# Fitting a Minibinder to a Helix and Loops of an HNH Endonuclease

An arginine on a loop marks this binding site, holding its positive charge beside a helix that displays isoleucine, leucine and tyrosine side chains. The target is an HNH endonuclease from Hyphomicrobiales, possibly a single domain of it, and the binder is a helical miniprotein of 94 residues.

Target sequence: MNTETRRIYTLILFHRQGGQCCYCRRFMTISYEPRERRRPQAATLEHLRRRADGGKDHRDNFAVACKKCNDSRGRHDWLFYASLKRDEF

Starting binder: NLEPEDLKELAEVALFLFALQEGRKEDPKVVKKKVKNYKKEFAKILKKAKKEPKLSKASKKKLSEALKKILEGGGNMDEKMKNFIAIFKKAVAQ

Backbone model:
Amino acid sequence: MNTETRRIYTLILFHRQGGQCCYCRRFMTISYEPRERRRPQAATLEHLRRRADGGKDHRDNFAVACKKCNDSRGRHDWLFYASLKRDEF
Amino acid sequence: NLEPEDLKELAEVALFLFALQEGRKEDPKVVKKKVKNYKKEFAKILKKAKKEPKLSKASKKKLSEALKKILEGGGNMDEKMKNFIAIFKKAVAQ
Repeated sequence: MNTETRRIYTLILFHRQGGQCCYCRRFMTISYEPRERRRPQAATLEHLRRRADGGKDHRDNFAVACKKCNDSRGRHDWLFYASLKRDEF
Repeated sequence: NLEPEDLKELAEVALFLFALQEGRKEDPKVVKKKVKNYKKEFAKILKKAKKEPKLSKASKKKLSEALKKILEGGGNMDEKMKNFIAIFKKAVAQ
């Protein structure tokens, strides 16, 4: 997926999610500055189903997560990782 | 590739970012009126748009850069928004 399309979907989903990470629900920041994009609260485009598991570069497979959660998820299934982040337990 | 629904959502994002930045320094009533007027412009553009617009790589880049300027804030927000609308209109008419 090209850079411009990734940026556009990141903004669309950021707005749709009320600026909140799809996993931890904390408010994220969004910026094109490299320093700001490295911050743990920075918004990142997330593949819900990983490419290795057959996930597609399609709008239905995207969400926005903060960099901290994106880095922490690693190779975990997204639904499993989401359940780990819930406070309901 | 961007779908027609994505273009509508992109317009909504531009309106949201404009309202966020302009709202930092303007009367909420003034901001609401401007947003309403810009919404009407987007609706008109989208009504005339092709069912399957072919957005070039150059058009996507211009749209992304125009959104970046709105996101950064400062300066003349109306000028930045009008620039985005002009690029958006041209891109969806292709």

Every structure here is predicted, and every verdict on binding is computed from those models rather than measured. Each design adds mutations to the parent, the best binder so far, and replaces it only if it improves on it.

## Helix 1 and the target's arginines

The first design carries L2K+F16L. In the parent, the binder's Leu2 lies in the loop before helix 1, against the target's Ile8 and Tyr9, while its Phe16 rests on the target's His15. Introduced into the parent, the pair produces a loss in predicted binding. The variant cannot be placed reliably on the target, so its contacts are unknown. A charge beside nonpolar side chains could be responsible, as could the loss of an aromatic ring beside the histidine.

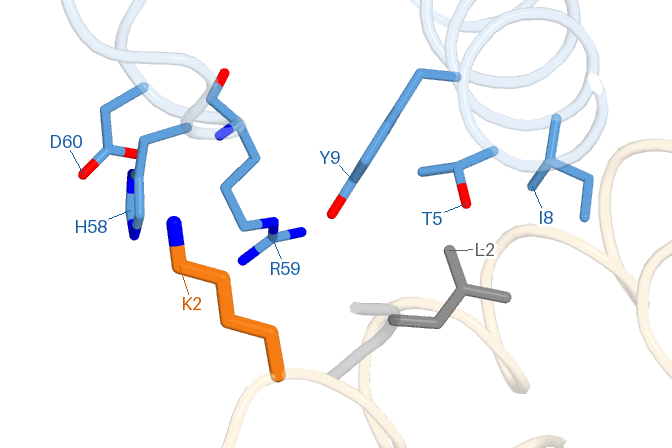
L2K overlaid on the parent's pose near the target's Ile8, Tyr9 and Arg59, with the old side chain gray, the new one orange and target residues blue. Throughout, dashed lines are the polar contacts of just the one model drawn; some don't hold up in repeat predictions, and the text doesn't count them.

Next comes E9L+V13R. The binder's Glu9 touches the target's Ile12 and forms salt bridges with its Arg16 and Arg59, while the binder's Val13 sits against target residues Leu11, Ile12 and His15. Edited this way, the binder is expected to hold the target less strongly. No dependable complex emerges. Electrostatics offers a plausible reason, since the mutations remove the arginines' negative partner and add a positive charge nearby.

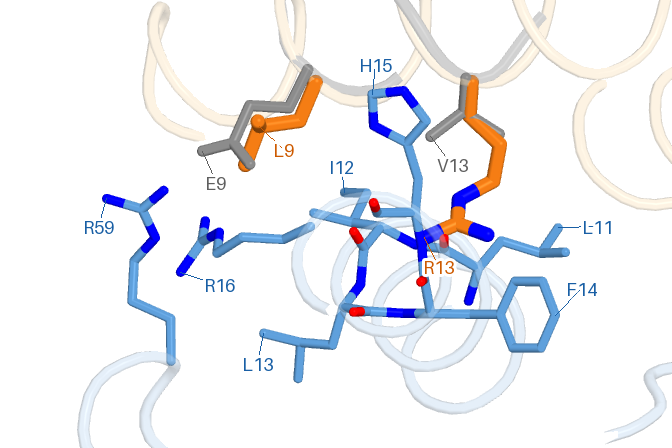
E9L+V13R overlaid on the parent's pose, with the target's Leu11, Ile12, His15, Arg16 and Arg59.

D6L+E9L replaces the same glutamate along with the binder's Asp6, which hydrogen-bonds to the target's Tyr9 and pairs with its Arg59. The modelled interaction suffers, and the binder's position is again uncertain. Leucine can supply neither a salt bridge nor a side-chain hydrogen bond, which suggests that this part of the site needs polar partners. E9L never appears alone, however, so its share of either loss is unknown.

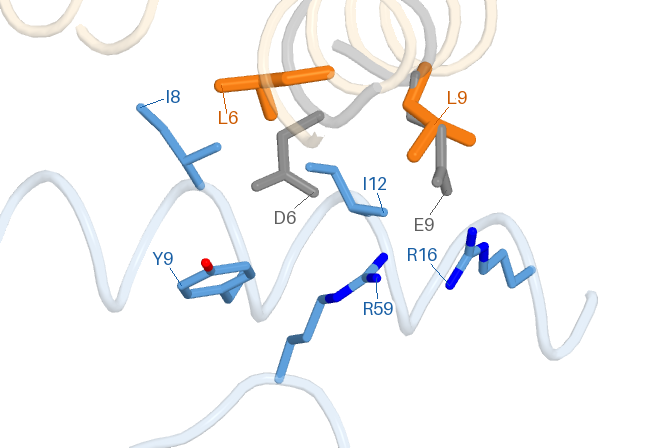
D6L+E9L beside the target's Tyr9, Ile12, Arg16 and Arg59.

## Helix 3 and the target's Ile30–Tyr32 loop

L67V+L71R, still made from the starting binder, alters helix 3. The binder's Leu67 touches the target's Leu11, and its Leu71 touches the target's Ile30. Against the target, this form is predicted to perform better, and it becomes the parent.

The binder's Val67 keeps the leucine's contact, while its Arg71 only grazes the target's Leu11 and Ile30. Elsewhere, binder Val13 leaves the target's Leu11 and Ile12, and binder Ser64 loses a hydrogen bond to the target's Glu4. These changes do not explain the gain.

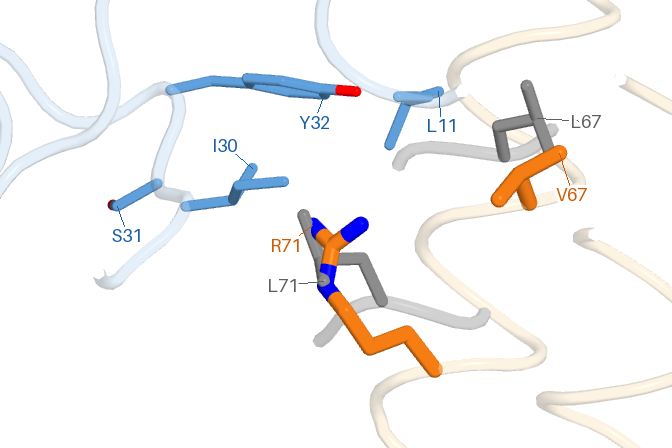
L67V+L71R beside the target's Leu11, Ile30 and Tyr32.

K68M changes the binder's Lys68, which lies against the target's Tyr32. On its own, this mutation produces a large gain in computed binding and is carried forward. The methionine keeps the tyrosine contact and also reaches the target's Ile30, although binder Lys61 eases away from the target's Glu4.

Methionine is long and flexible like lysine, but uncharged. It can probably settle between an aromatic ring and an aliphatic side chain without the cost of stripping water from a charge. Because nothing else is mutated, the gain belongs to this position.

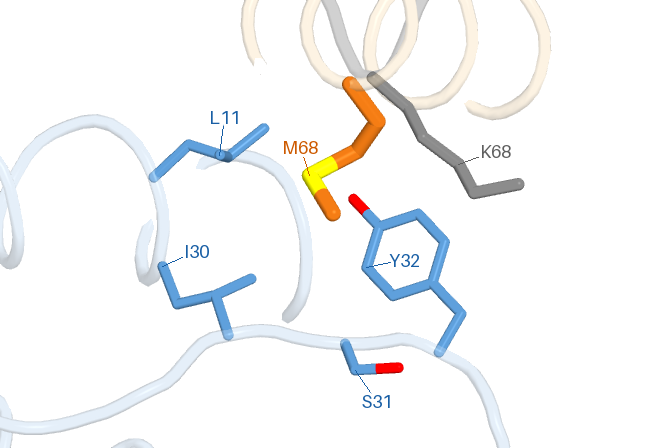
K68M with the target's Leu11, Ile30, Ser31 and Tyr32.

## The middle of helix 1 and its surroundings

The next design is V13A+L17Q+G75A. The binder's Val13 now touches only the target's His15, and neither its Leu17 in helix 1 nor its Gly75 in a loop has a lasting target contact. With these mutations, the binder is predicted to bind more strongly, and all three pass into the parent.

Binder Ala13 still meets the histidine, while Gln17 and Ala75 find no steady partner. The gains appear elsewhere: the binder's Leu10, Lys57 and Arg71 settle against the target's Leu11, Glu4 and Ile30, respectively. A smaller residue at position 13 may let the helices seat more closely, but the three mutations cannot be credited separately.

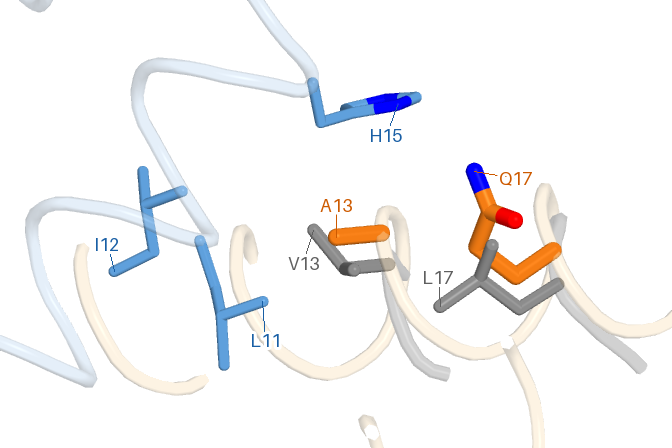
V13A+L17Q with the target's Leu11, Ile12 and His15.

L10W+K61Y brings in two aromatic side chains. The binder's Leu10 nestles among the target's Ile8, Leu11 and Ile12, whereas its Lys61 only brushes the target's Glu4. The predicted interaction suffers badly, and the model gives no trustworthy arrangement of the two proteins. Tryptophan may be too bulky for the space that leucine fills, though the tyrosine could also contribute.

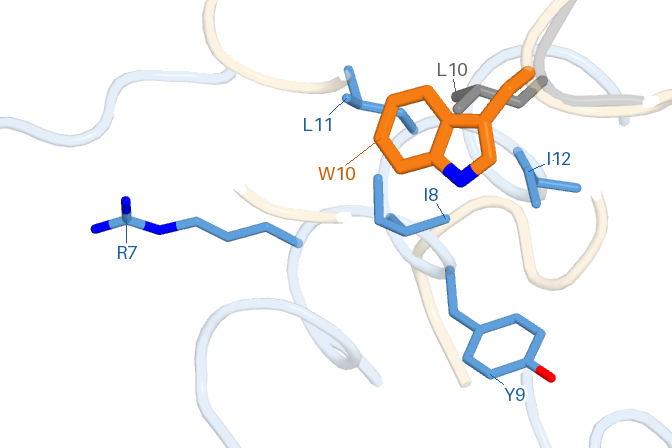
L10W overlaid on the parent's pose, with the target's Ile8, Leu11 and Ile12.

F16Y adds a hydroxyl group to the binder ring that rests on the target's His15. In the prediction, this form performs on a par with the parent, which stays in place. The tyrosine keeps the histidine contact, binder Glu5 gains a salt bridge to the target's Arg59, and binder Lys57 leaves the target's Glu4. Either ring seems to serve, with little to gain from the hydroxyl.

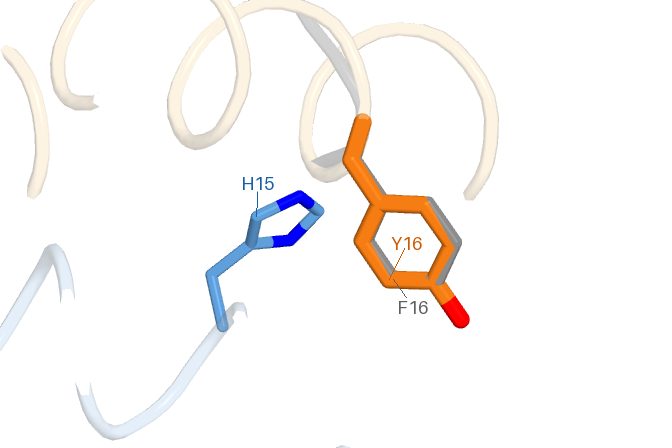
F16Y beside the target's His15.

L15I+G23S+F42L changes the binder's Leu15 and Gly23 in helix 1 and its Phe42 in helix 2, none of which consistently touches the target. Introduced into the parent, they produce no net change in predicted binding and are not kept. The replacements also stay out of the interface, which probably explains the result. The salt bridge from binder Glu5 to target Arg59 appears again, so an added contact need not mean a better design.

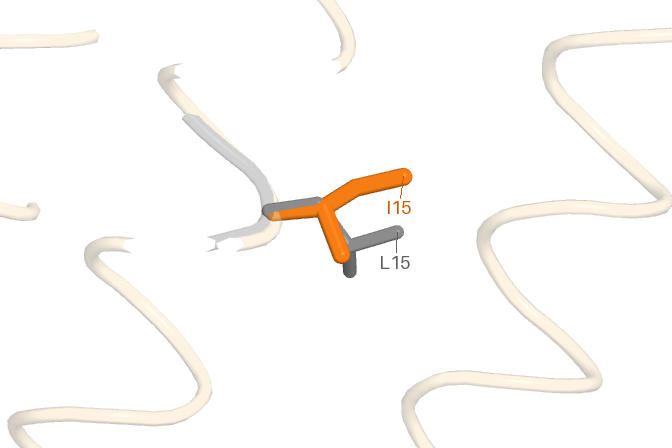
L15I, with no target residue close enough to be drawn.

## The binder's position 68 and its setting

A13V+M68K restores two starting residues. In the parent, binder Ala13 touches the target's His15, and binder Met68 spans the target's Ile30 and Tyr32. So edited, the binder is expected to bind far less strongly. The valine retains the histidine contact, but the lysine reaches only the tyrosine. This mirrors the earlier gain from K68M and points to the lost isoleucine contact as a likely cause, with the valine possibly adding to the cost.

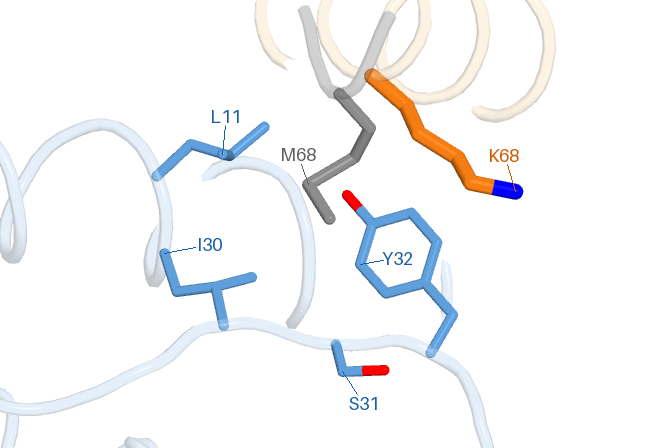
M68K with the target's Leu11, Ile30 and Tyr32.

K60I+S64I+M68K runs along one face of helix 3. Besides the methionine, it replaces binder Lys60, which lies against the target's Glu4 and hydrogen-bonds to its Thr5, and binder Ser64, which touches the target's Tyr32. The computed interaction suffers greatly, leaving no reliable binding geometry to inspect. Losing the methionine is a likely cause, and whatever the isoleucines do, they fail to make up for it.

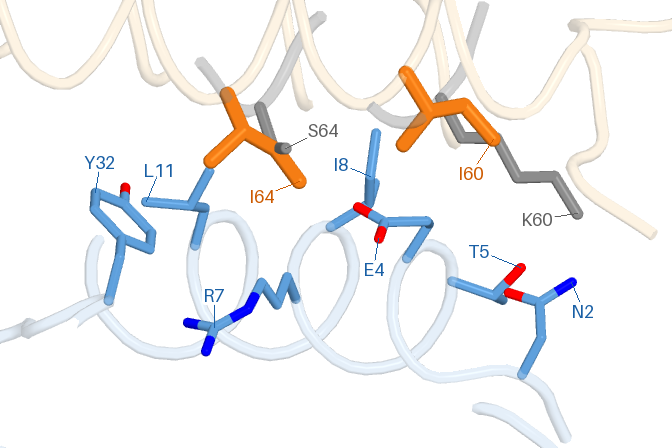
K60I+S64I near the target's Glu4, Thr5, Ile8 and Tyr32.

Q17L+M68K replaces the methionine on the target's loop together with binder Gln17, which has no regular partner on the target. This form is predicted to perform far worse than the parent, and its placement is unresolved. Every design that returns lysine to position 68 has lost heavily, whatever accompanies it. That supports a role for the methionine but says little about the glutamine.

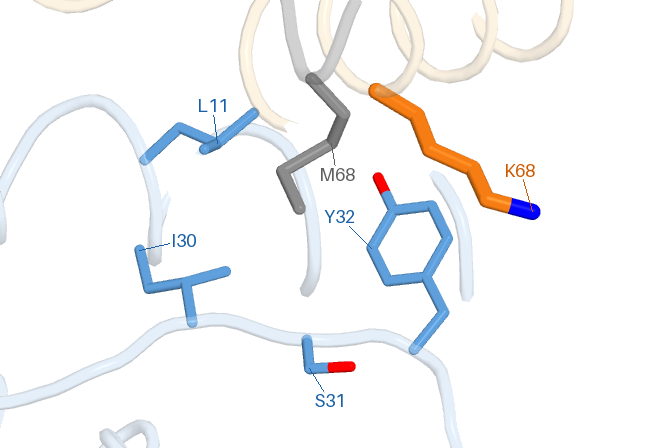
M68K beside the target's Ile30, Ser31 and Tyr32.

## Along the target's first helix

D6Q+K60E alters a charge on each of the two contacting helices. Binder Asp6 engages the target's Tyr9 and Arg59, and binder Lys60 meets the target's Glu4 and Thr5. Placed in the parent, the mutations produce a large loss in predicted binding. The model settles on no convincing complex. Glutamine cannot form the aspartate's salt bridge, and the new glutamate may repel the target's Glu4, so either change could be costly.

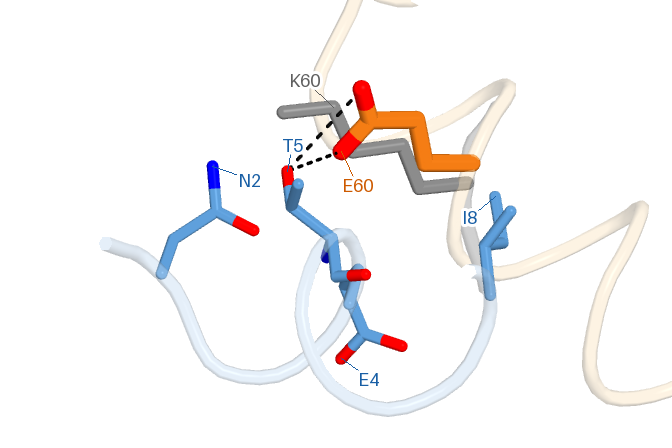
K60E with the target's Asn2, Glu4, Thr5 and Ile8.

A13I+S64A enlarges the binder residue on the target's His15 and removes the hydroxyl from the one on the target's Tyr32. If the binder is changed this way, it is predicted to bind much less strongly.

Both contacts survive, and the new isoleucine also reaches the target's Ile12. The binder's Asp6 and Glu9 add packing against the target's Ile12 and Arg16, respectively. However, binder Leu10 loses target Ile12, binder Arg71 loses target Ile30, and binder Glu5 loses target Arg59. The larger side chain may wedge the binder out of its closer fit, consistent with alanine's presence in an earlier gain, but S64A could share the blame.

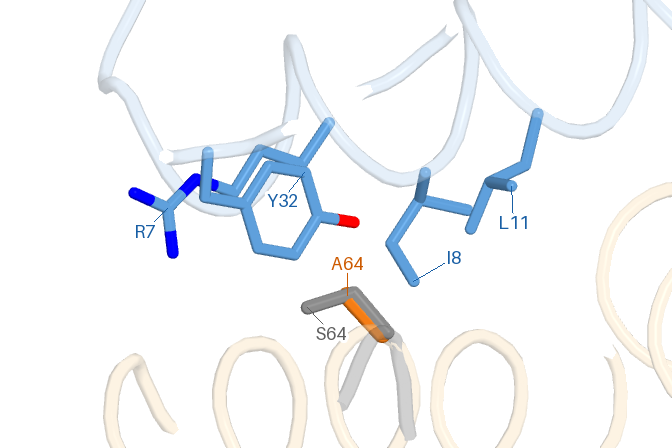
S64A with the target's Arg7, Ile8, Leu11 and Tyr32.

K60F+S64L puts hydrophobic side chains where the binder's lysine meets the target's Glu4 and Thr5 and its serine meets the target's Tyr32. The modelled interaction suffers severely, and no contacts can be read with confidence. Phenylalanine offers neither the charge nor the hydrogen bond of lysine, and leucine may crowd a space suited to serine.

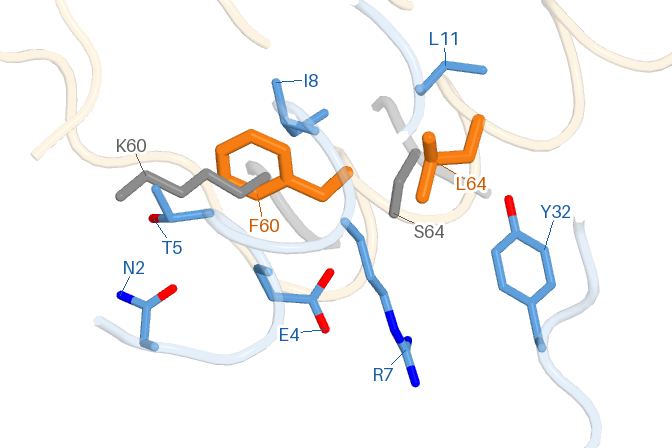
K60F+S64L near the target's Glu4, Thr5, Ile8 and Tyr32.

F16Y+K60R revisits the binder's ring on the target's His15 and its lysine at the target's Glu4 and Thr5. Against the target, this form is computed to perform about as well as the parent and does not replace it. Both new residues keep the old contacts, including the hydrogen bond to the threonine. Since F16Y alone is also neutral, arginine appears to be a fair substitute, probably because it too is a positive hydrogen-bond donor.

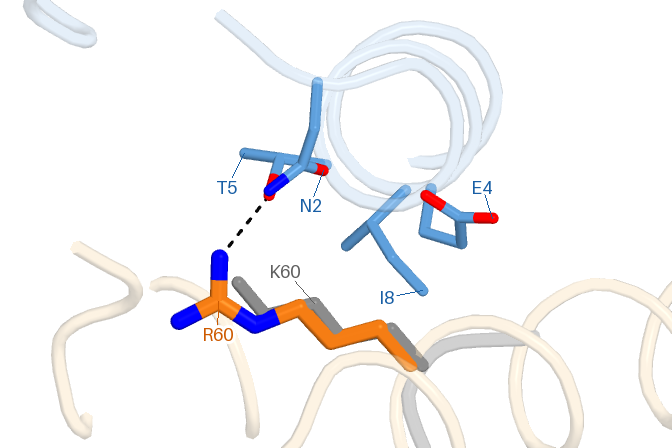
K60R with the target's Asn2, Glu4, Thr5 and Ile8.

## The whole interface

The best design carries V13A+L17Q+L67V+K68M+L71R+G75A. Its interface is modelled with confidence, and it is predicted to bind far better than the starting binder.

Final sequence: NLEPEDLKELAEAALFQFALQEGRKEDPKVVKKKVKNYKKEFAKILKKAKKEPKLSKASKKKLSEAVMKIREGGANMDEKMKNFIAIFKKAVAQ

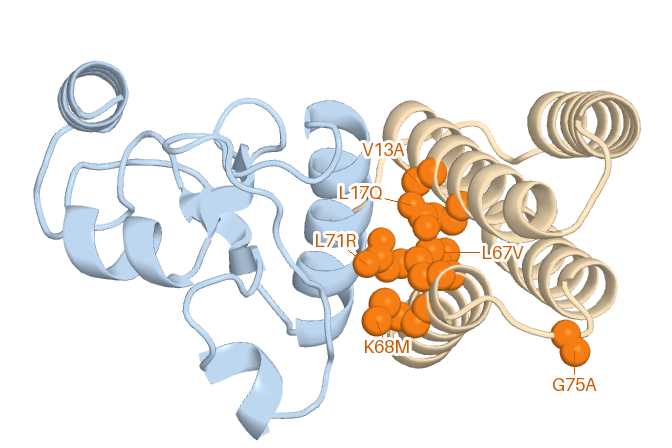
The final complex, with the target pale blue, the binder pale orange and side chains that differ from the start as orange spheres.

The predictions most clearly favor methionine over lysine at binder position 68, where a flexible nonpolar side chain spans the target's Ile30 and Tyr32. Nearby, binder Val67 touches the target's Leu11, and binder Arg71 lies against the target's Phe14 and Ile30.

The other preferences rest mostly on combined mutations and are less certain. They favor acidic residues at binder positions 6 and 9, facing the target's arginines, and leucines at positions 2 and 10, covering the nonpolar patch around the target's Ile8. Opposite the target's His15, they favor a small residue at binder position 13 and either phenylalanine or tyrosine at 16. On helix 3, they favor lysine or arginine at 60, beside the target's Glu4 and Thr5, and serine at 64.

The designs predicted to fare worse suggest what to avoid: putting charges on the nonpolar contacts at binder positions 2, 13 and 68, removing the complementary charges at 6, 9 and 60, and adding bulk at 10, 13 and 64.